Engineer: The target is a bacterial protein with a TetR-type helix-turn-helix domain. The site is a mostly helical surface with an adjoining loop, and the binder is a nanobody.

Target sequence: MTLLNVAEPKPTRKGQASNAEVFRSAARLMVKKGYGGTSISDIAQAVGMTKAGLYHHIAGKQDLLFQILQHAHDEMERLVIEPAKQMGDPEHRLIEITRRHVRGILDGGLEFTLLYRERHHLDDAQQETIALRTRAYLALVGATLQELAMEGKLRDLDIQIGTIHLLKTISGIADWYPMFSEINEDHLVEQTVNFGLSAVLKR

Starting nanobody: EVQLVESGGGQVETGGSLRLSCQASGSVSEISIMAWFRQRPGKEREFVATIRPLIDRTTYGSSVKGRFTISRDNAKSTVYLQMNSLKPEDTAVYYCYAWTFTSQSWGQGTQVTVSS

Predicted structure:
Amino acid sequence: MTLLNVAEPKPTRKGQASNAEVFRSAARLMVKKGYGGTSISDIAQAVGMTKAGLYHHIAGKQDLLFQILQHAHDEMERLVIEPAKQMGDPEHRLIEITRRHVRGILDGGLEFTLLYRERHHLDDAQQETIALRTRAYLALVGATLQELAMEGKLRDLDIQIGTIHLLKTISGIADWYPMFSEINEDHLVEQTVNFGLSAVLKR
Amino acid sequence: EVQLVESGGGQVETGGSLRLSCQASGSVSEISIMAWFRQRPGKEREFVATIRPLIDRTTYGSSVKGRFTISRDNAKSTVYLQMNSLKPEDTAVYYCYAWTFTSQSWGQGTQVTVSS
């Protein structure tokens, strides 16, 4: 069962929302009220569906959380990972990974980033699926740092720890940016790129 | 963890060719970088070539670019270094290297000697 196939009803009195909009609305609610504090009825109301209508798309709240986190990873794949794989130069690749990841958070990915903390509510198989995707992204970024080290461009640092710090710096924007939203988004993107590269590159 | 075994070293005349092989075993699905390094007599270990399976890219050290080619056979978990137009300066112990996010592995090395 996919939300795309059942989330595209024939034209009716109900409004049409894209899967991304449905997921964003549900994620926003779960972030605001917590996973445990959010009911299926709350979610249905927030996305403009009946409870029965929502159950045509999902098997329950846990399934919805899994689908939201999978969607967030699919967006990372499309916007960040796939373009990065086309970039042969590791410095350019690191710049673009950072830029595109920060932009993705700011362009509607903020709640998805925060909701990742709720993944422990998933069952073991679902958690492993999400963990595999997270580890794959870590490996891509870490390999990029290792390539820079082999070219003599990396500071003397532990690649695994440096990779984790860089990605936590990026994802941490979701935690604090709402409190400082007067900061211009383009400026934040470029400052984060400069900060992250200065932390790992020589000079 | 990944284990690496090199083969294919030996002696060859200037202008000749050799093909080195590096077979990987263990956690081979986790390998993000395979590379060749070399240590010439009296010198420190230096980068020769790398292959990056995740992004399907290869990179070469300036002294070997155009003469050496790195390639892989995923079915055999093996990486090759085709060395053409060999020079006496290429005489070295050649080491296979594998990187995963959690570990690094080196082969034991294979000797390449290029005679005048």

Analyst: Numbering runs sequentially along each chain, not by an antibody scheme. The structures and every shift in binding are computed predictions, with no measurement behind them.

Engineer: The first candidate is R52N, in the binder's CDR2. What happens?

Analyst: R52 forms a salt bridge with target E147 but also lies near the target's positive R93. Predicted binding is improved, and this candidate becomes the reference, the design that further edits build on. N52 rests against E147 and hydrogen-bonds to it, probably keeping a polar partner without the repulsion. Elsewhere, binder T50 reaches target M150 and binder F101 reaches target I164, while binder W99 loses its hydrogen bond to target Q146.

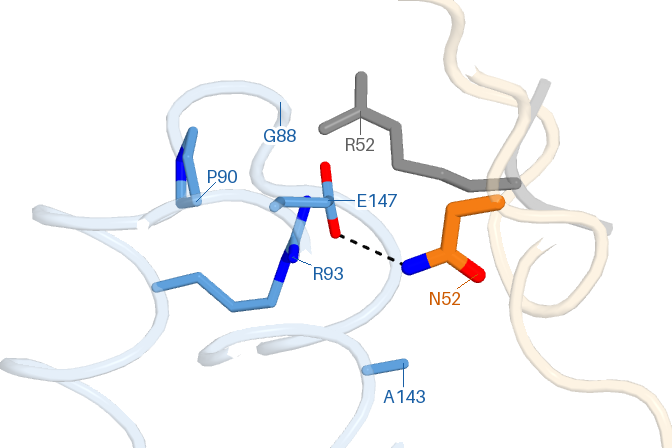
R52N is shown with the old side chain gray, the new one orange, and target residues including R93 and E147 blue. In every panel, a dashed line is a polar contact in that particular model; the discussion ignores those that don't recur across predictions.

Engineer: What about F101G, in CDR3?

Analyst: The phenylalanine sits against target L138, Q160, T163 and I164. The predicted effect is strongly negative, and no reliable bound arrangement emerges. Glycine has no side chain, so it presumably leaves this largely nonpolar patch uncovered.

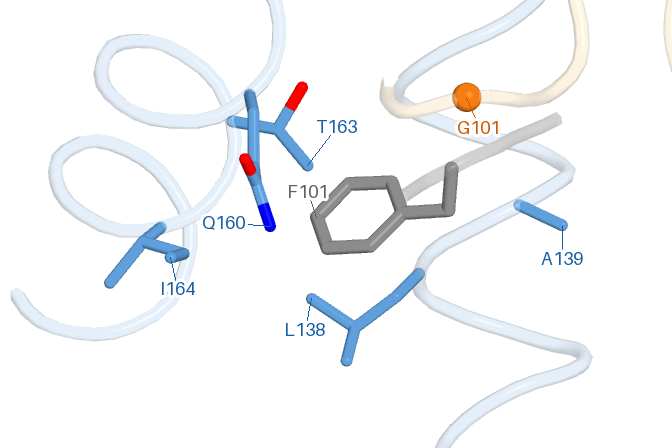
F101G is shown with target L138, Q160, T163 and I164.

Engineer: And F101N, replacing the same ring on that patch?

Analyst: Predicted binding is greatly reduced, and the nanobody's placement is uncertain. A small polar amide is probably a poor substitute for a broad hydrophobic ring.

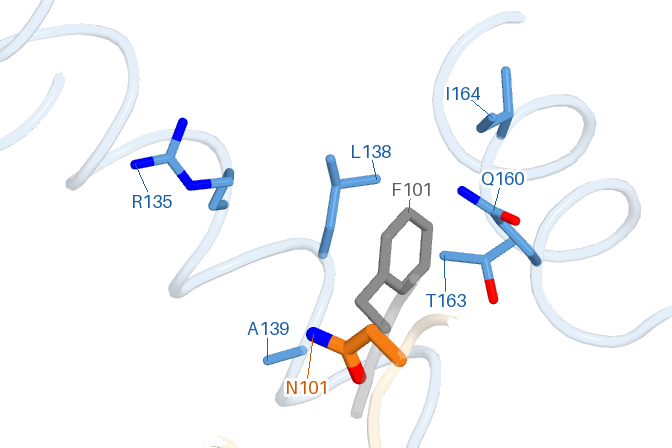
F101N appears among target R135, L138, Q160, T163 and I164.

Engineer: How does S32H/N52Q/R57Y fare?

Analyst: S32 in CDR1 grazes target A139 and A143. In CDR2, N52 hydrogen-bonds to target E147 and R57 lies against target G88. The combination is expected to hurt badly, and it yields no dependable pose. Histidine may crowd the helix, or the longer glutamine may misplace its amide, but the edits cannot be separated here.

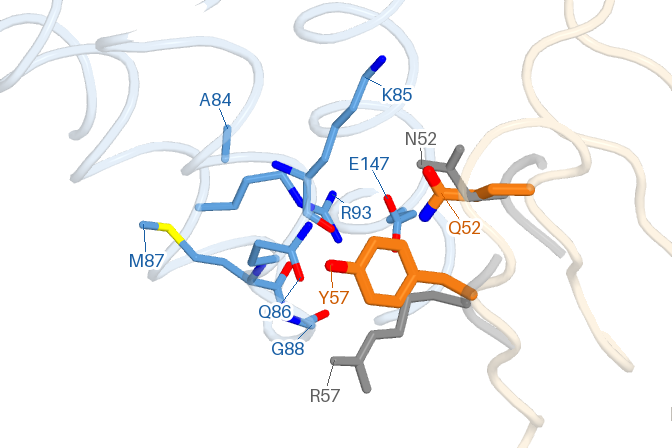
R57Y and N52Q are laid onto the earlier design's pose, near target G88, R93 and E147.

Engineer: What comes of I33Y/N52T/F101L?

Analyst: I33 in CDR1 contacts target A143, Q146 and M150, N52 bonds to target E147, and F101 covers its patch. Predicted binding falls sharply. Y33 keeps only Q146, T52 merely brushes A143 and E147, and binder T50 leaves M150. L101 meets target R135 and L138 and bonds to Q160 through its own backbone, but loses T163 and I164. Poorer packing in several places may add up.

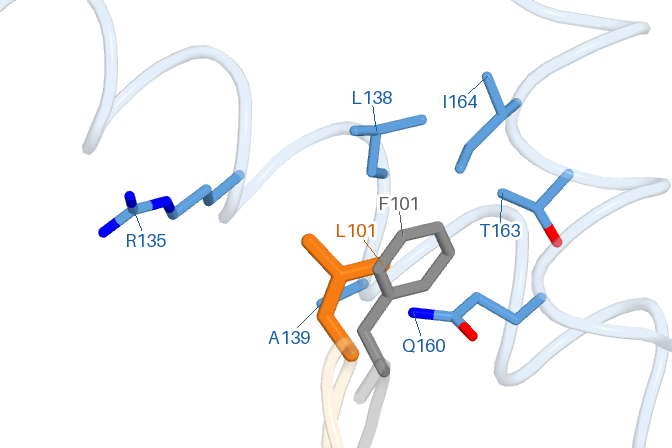
F101L is drawn with target R135, L138, Q160, T163 and I164.

Engineer: Take T59S/Y97Q/F101T. What do those positions do?

Analyst: T59 in CDR2 hardly reaches target E151. Y97 in CDR3 hydrogen-bonds to target Q146 and leans on M150, and F101 occupies the patch around target L138. The effect on predicted binding is large and negative. With no trustworthy pose, I can only infer that removing two aromatic rings costs too much packing.

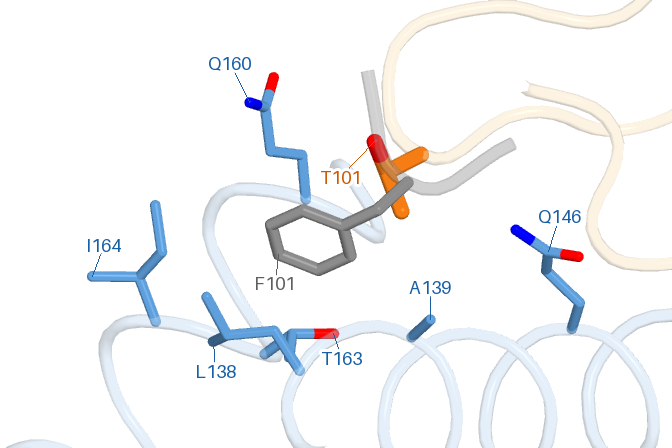
F101T is shown near target L138, Q146, Q160, T163 and I164.

Engineer: And I55R/Y97T/F101L?

Analyst: I55 in CDR2 rests on target K85 and R93, while Y97 and F101 make the contacts just described. This set is expected to hurt severely, and its bound geometry is unresolved. Arginine beside two positive target residues could be repelled, though the missing rings might be explanation enough.

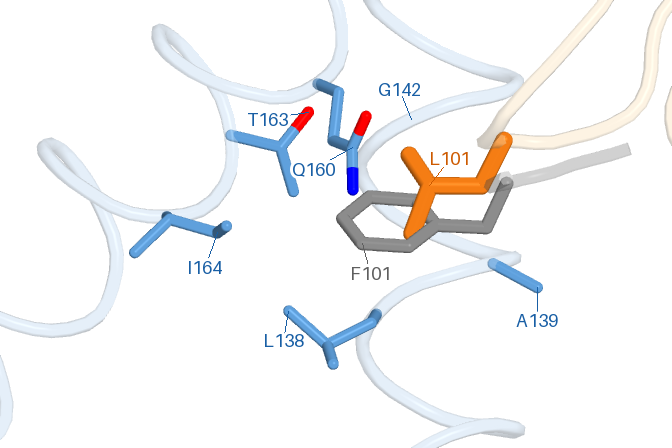
F101L appears with target L138, G142, Q160, T163 and I164.

Engineer: What does F101Y do on its own?

Analyst: It adds a hydroxyl to the ring that contacts target L138, Q160, T163 and I164. Predicted binding is much reduced. Y101 loses I164 but keeps the others, adds G142 and hydrogen-bonds to the Q160 backbone. Binder I33 also gains target E147, and binder R57 bonds to the target's Q86 backbone. These contacts don't readily explain the drop, although the hydroxyl may be costly to bury.

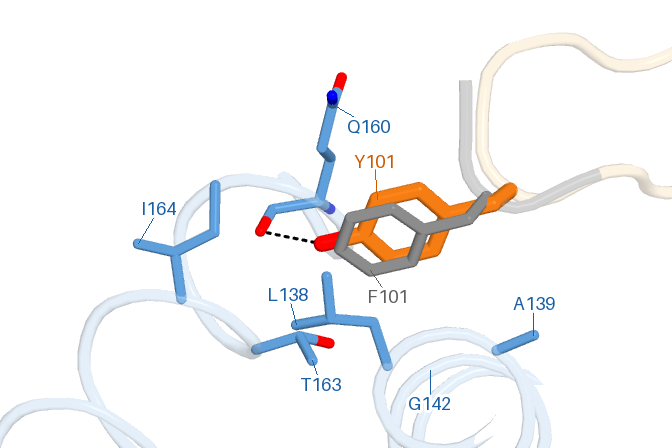
F101Y is shown beside target L138, G142, Q160, T163 and I164.

Engineer: The reference still carries only R52N. What if S32A/M34V/P53L is added?

Analyst: S32 lightly touches target A139 and A143, while M34 in CDR1 and P53 in CDR2 have no lasting target contact. These edits are expected to help, and all three join the reference. A32 just grazes A143, V34 and L53 still lack steady contact, and binder I55 loses target R93. The contacts don't account for the gain. Loop shape or internal packing may be responsible, and no single edit can take the credit.

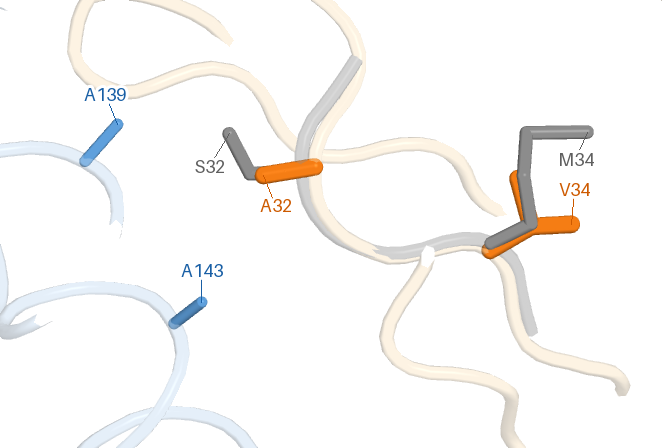
S32A and M34V are drawn with target A139 and A143.

Engineer: How does F101E compare with that new reference?

Analyst: F101 still lies on target L138, Q160, T163 and I164. Predicted binding drops steeply. E101 only skims R135, L138, A139 and Q160. A carboxylate probably gives up too much hydration on this surface, even with the positive R135 nearby.

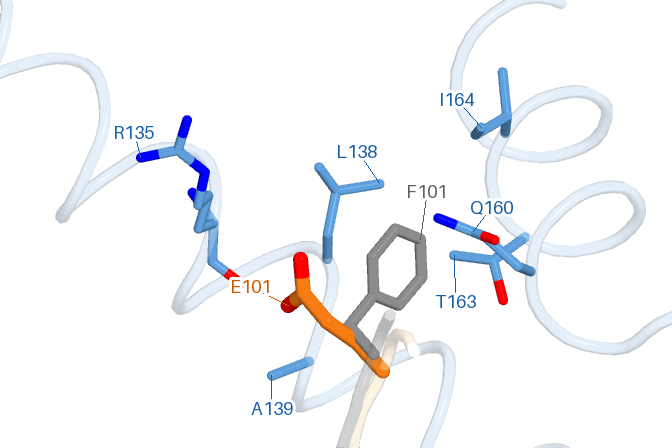
F101E appears with target R135, L138, A139 and Q160.

Engineer: What is the prediction for L54K/Y97V/F101L?

Analyst: L54 in CDR2 touches target A139 and L140, Y97 engages target Q146 and M150, and F101 fills its usual patch. The predicted effect is heavily negative. K54 keeps the leucine's partners, but V97 has no steady contact and L101 misses I164. Binder A35 loses M150, and binder W99 trades target G142 and A143 for M150 and a hydrogen bond to Q146. The smaller CDR3 side chains plausibly unsettle that loop, though none is changed alone.

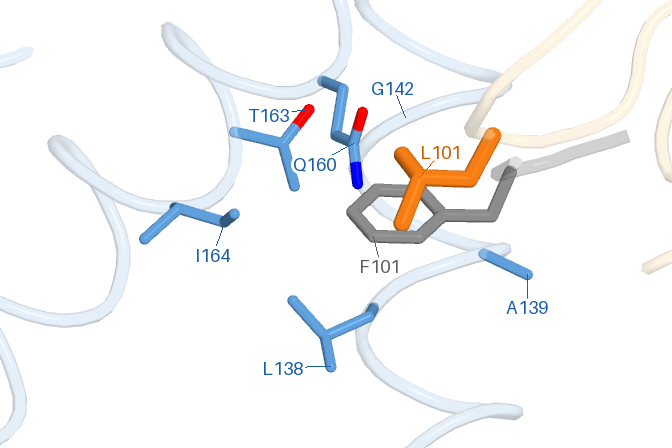
F101L is pictured against target L138, Q160, T163 and I164.

Engineer: What about T102H, one step along CDR3?

Analyst: T102 makes only glancing contact with target Q160. Predicted binding is essentially unchanged, so the reference stays. H102 brushes target R135 and Q160, while binder F101 adds contact with G142 and a backbone hydrogen bond to Q160. Position 102 seems to lie at the rim, where histidine contributes little.

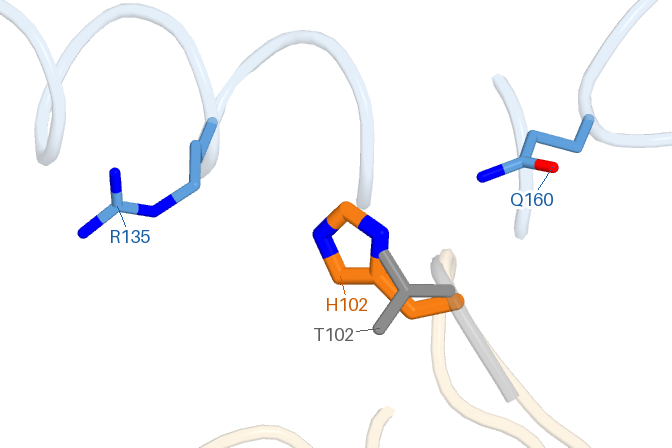
T102H is shown with target R135 and Q160.

Engineer: And V34M/L53K/T102Y?

Analyst: V34 and L53 have no consistent target partner, and T102 just reaches target Q160. Predicted binding is reduced. M34 and K53 also lack steady contacts, while Y102 settles against target R135. Binder F101 gains G142 and the backbone bond to Q160 but loses I164. The cost could come from that shift, or from altered loop support at positions 34 and 53.

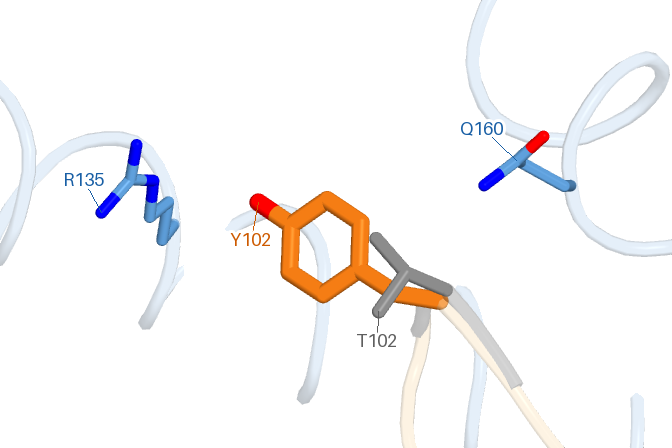
T102Y is drawn beside target R135 and Q160.

Engineer: How does R57Y behave by itself?

Analyst: In this reference, R57 lies on target G88 and P90, bonds to the G88 backbone, and forms salt bridges with E147 and E151, though it is close to the positive R93. The predicted effect is about neutral, and the edit is not kept. Y57 retains the packing on G88 and P90, while binder I33, I55 and F101 gain target E147, R93 and G142, respectively. Added packing and less repulsion may offset the lost polar bonds.

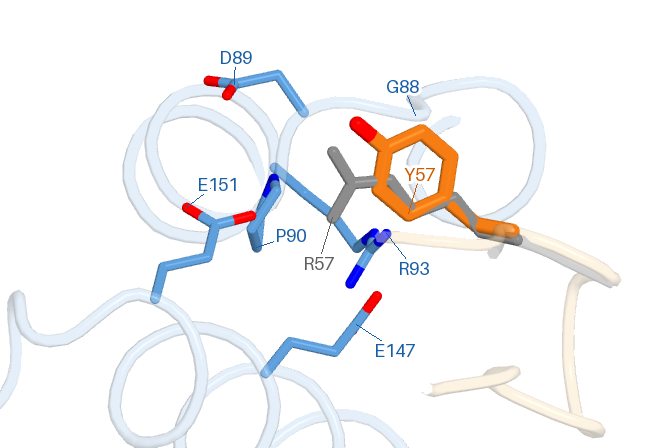
R57Y appears with target G88, P90, R93, E147 and E151.

Engineer: What happens with A35Y, in CDR1?

Analyst: A35 is one of the binder residues surrounding target M150. Predicted binding stays about level, so the reference keeps alanine. Y35 touches M150 and hydrogen-bonds to target Q146. Binder W99 also gains a bond to Q146, but Y97 loses its own, and binder F47 and T50 come off M150. The larger ring appears to exchange contacts with little net benefit.

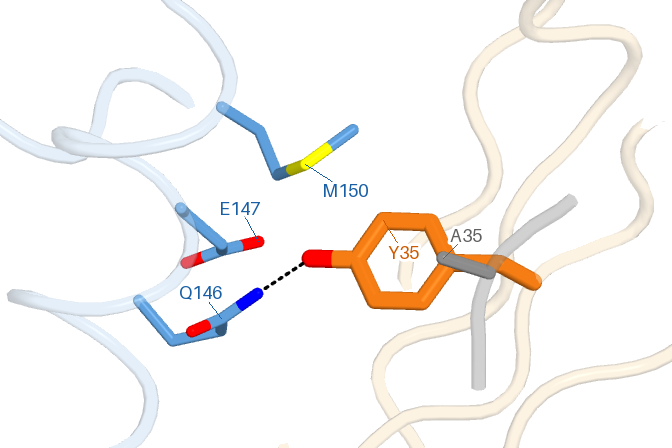
A35Y is shown with target Q146, E147 and M150.

Engineer: And A32V/I33Q/W99F?

Analyst: A32 grazes target A143, I33 contacts A143, Q146 and M150, and W99 in CDR3 lies across target G142, A143 and Q146. Together the edits are expected to hurt greatly. V32 now rests on A143, Q33 loses it, and F99 exchanges Q146 for target I159. Binder L54 also loses target A139. A polar residue at 33 and a smaller ring at 99 may cover this helix less well, but their separate effects are unknown.

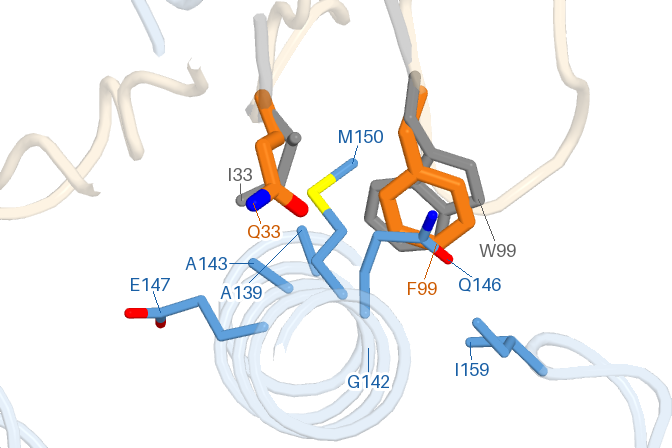
W99F and I33Q are drawn with target G142, A143, Q146, M150 and I159.

Engineer: Which design comes out best overall?

Analyst: The one carrying S32A/M34V/R52N/P53L, whose predicted binding is greatly improved over the start.

Final sequence: EVQLVESGGGQVETGGSLRLSCQASGSVSEIAIVAWFRQRPGKEREFVATINLLIDRTTYGSSVKGRFTISRDNAKSTVYLQMNSLKPEDTAVYYCYAWTFTSQSWGQGTQVTVSS

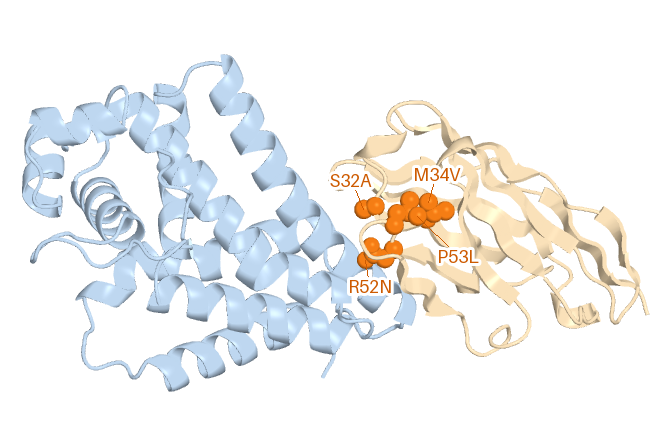
The whole final complex is shown with the target pale blue, the binder pale orange, and side chains that differ from the start as orange spheres.

Engineer: So what does this target want from a binder?

Analyst: The predictions favor phenylalanine at binder position 101, against target L138, Q160, T163 and I164. They also favor hydrophobic cover along the helix from target A139 to M150. Binder L54, W99 and I33 lie along it, and I33, A35, T50, Y97 and framework F37 and F47 gather around M150. The case for keeping I33, Y97 and W99 is less direct, because they change only in combinations.

At binder position 52, neutral asparagine is preferred to arginine, probably because it bonds to target E147 without repelling R93. Binder A32, V34 and L53 are favored as a set despite little direct contact, while tyrosine at 35 or 57 and histidine at 102 are tolerated without gain. Above all, the predictions favor leaving F101 in place: glycine, asparagine, glutamate and even tyrosine there are each expected to hurt badly.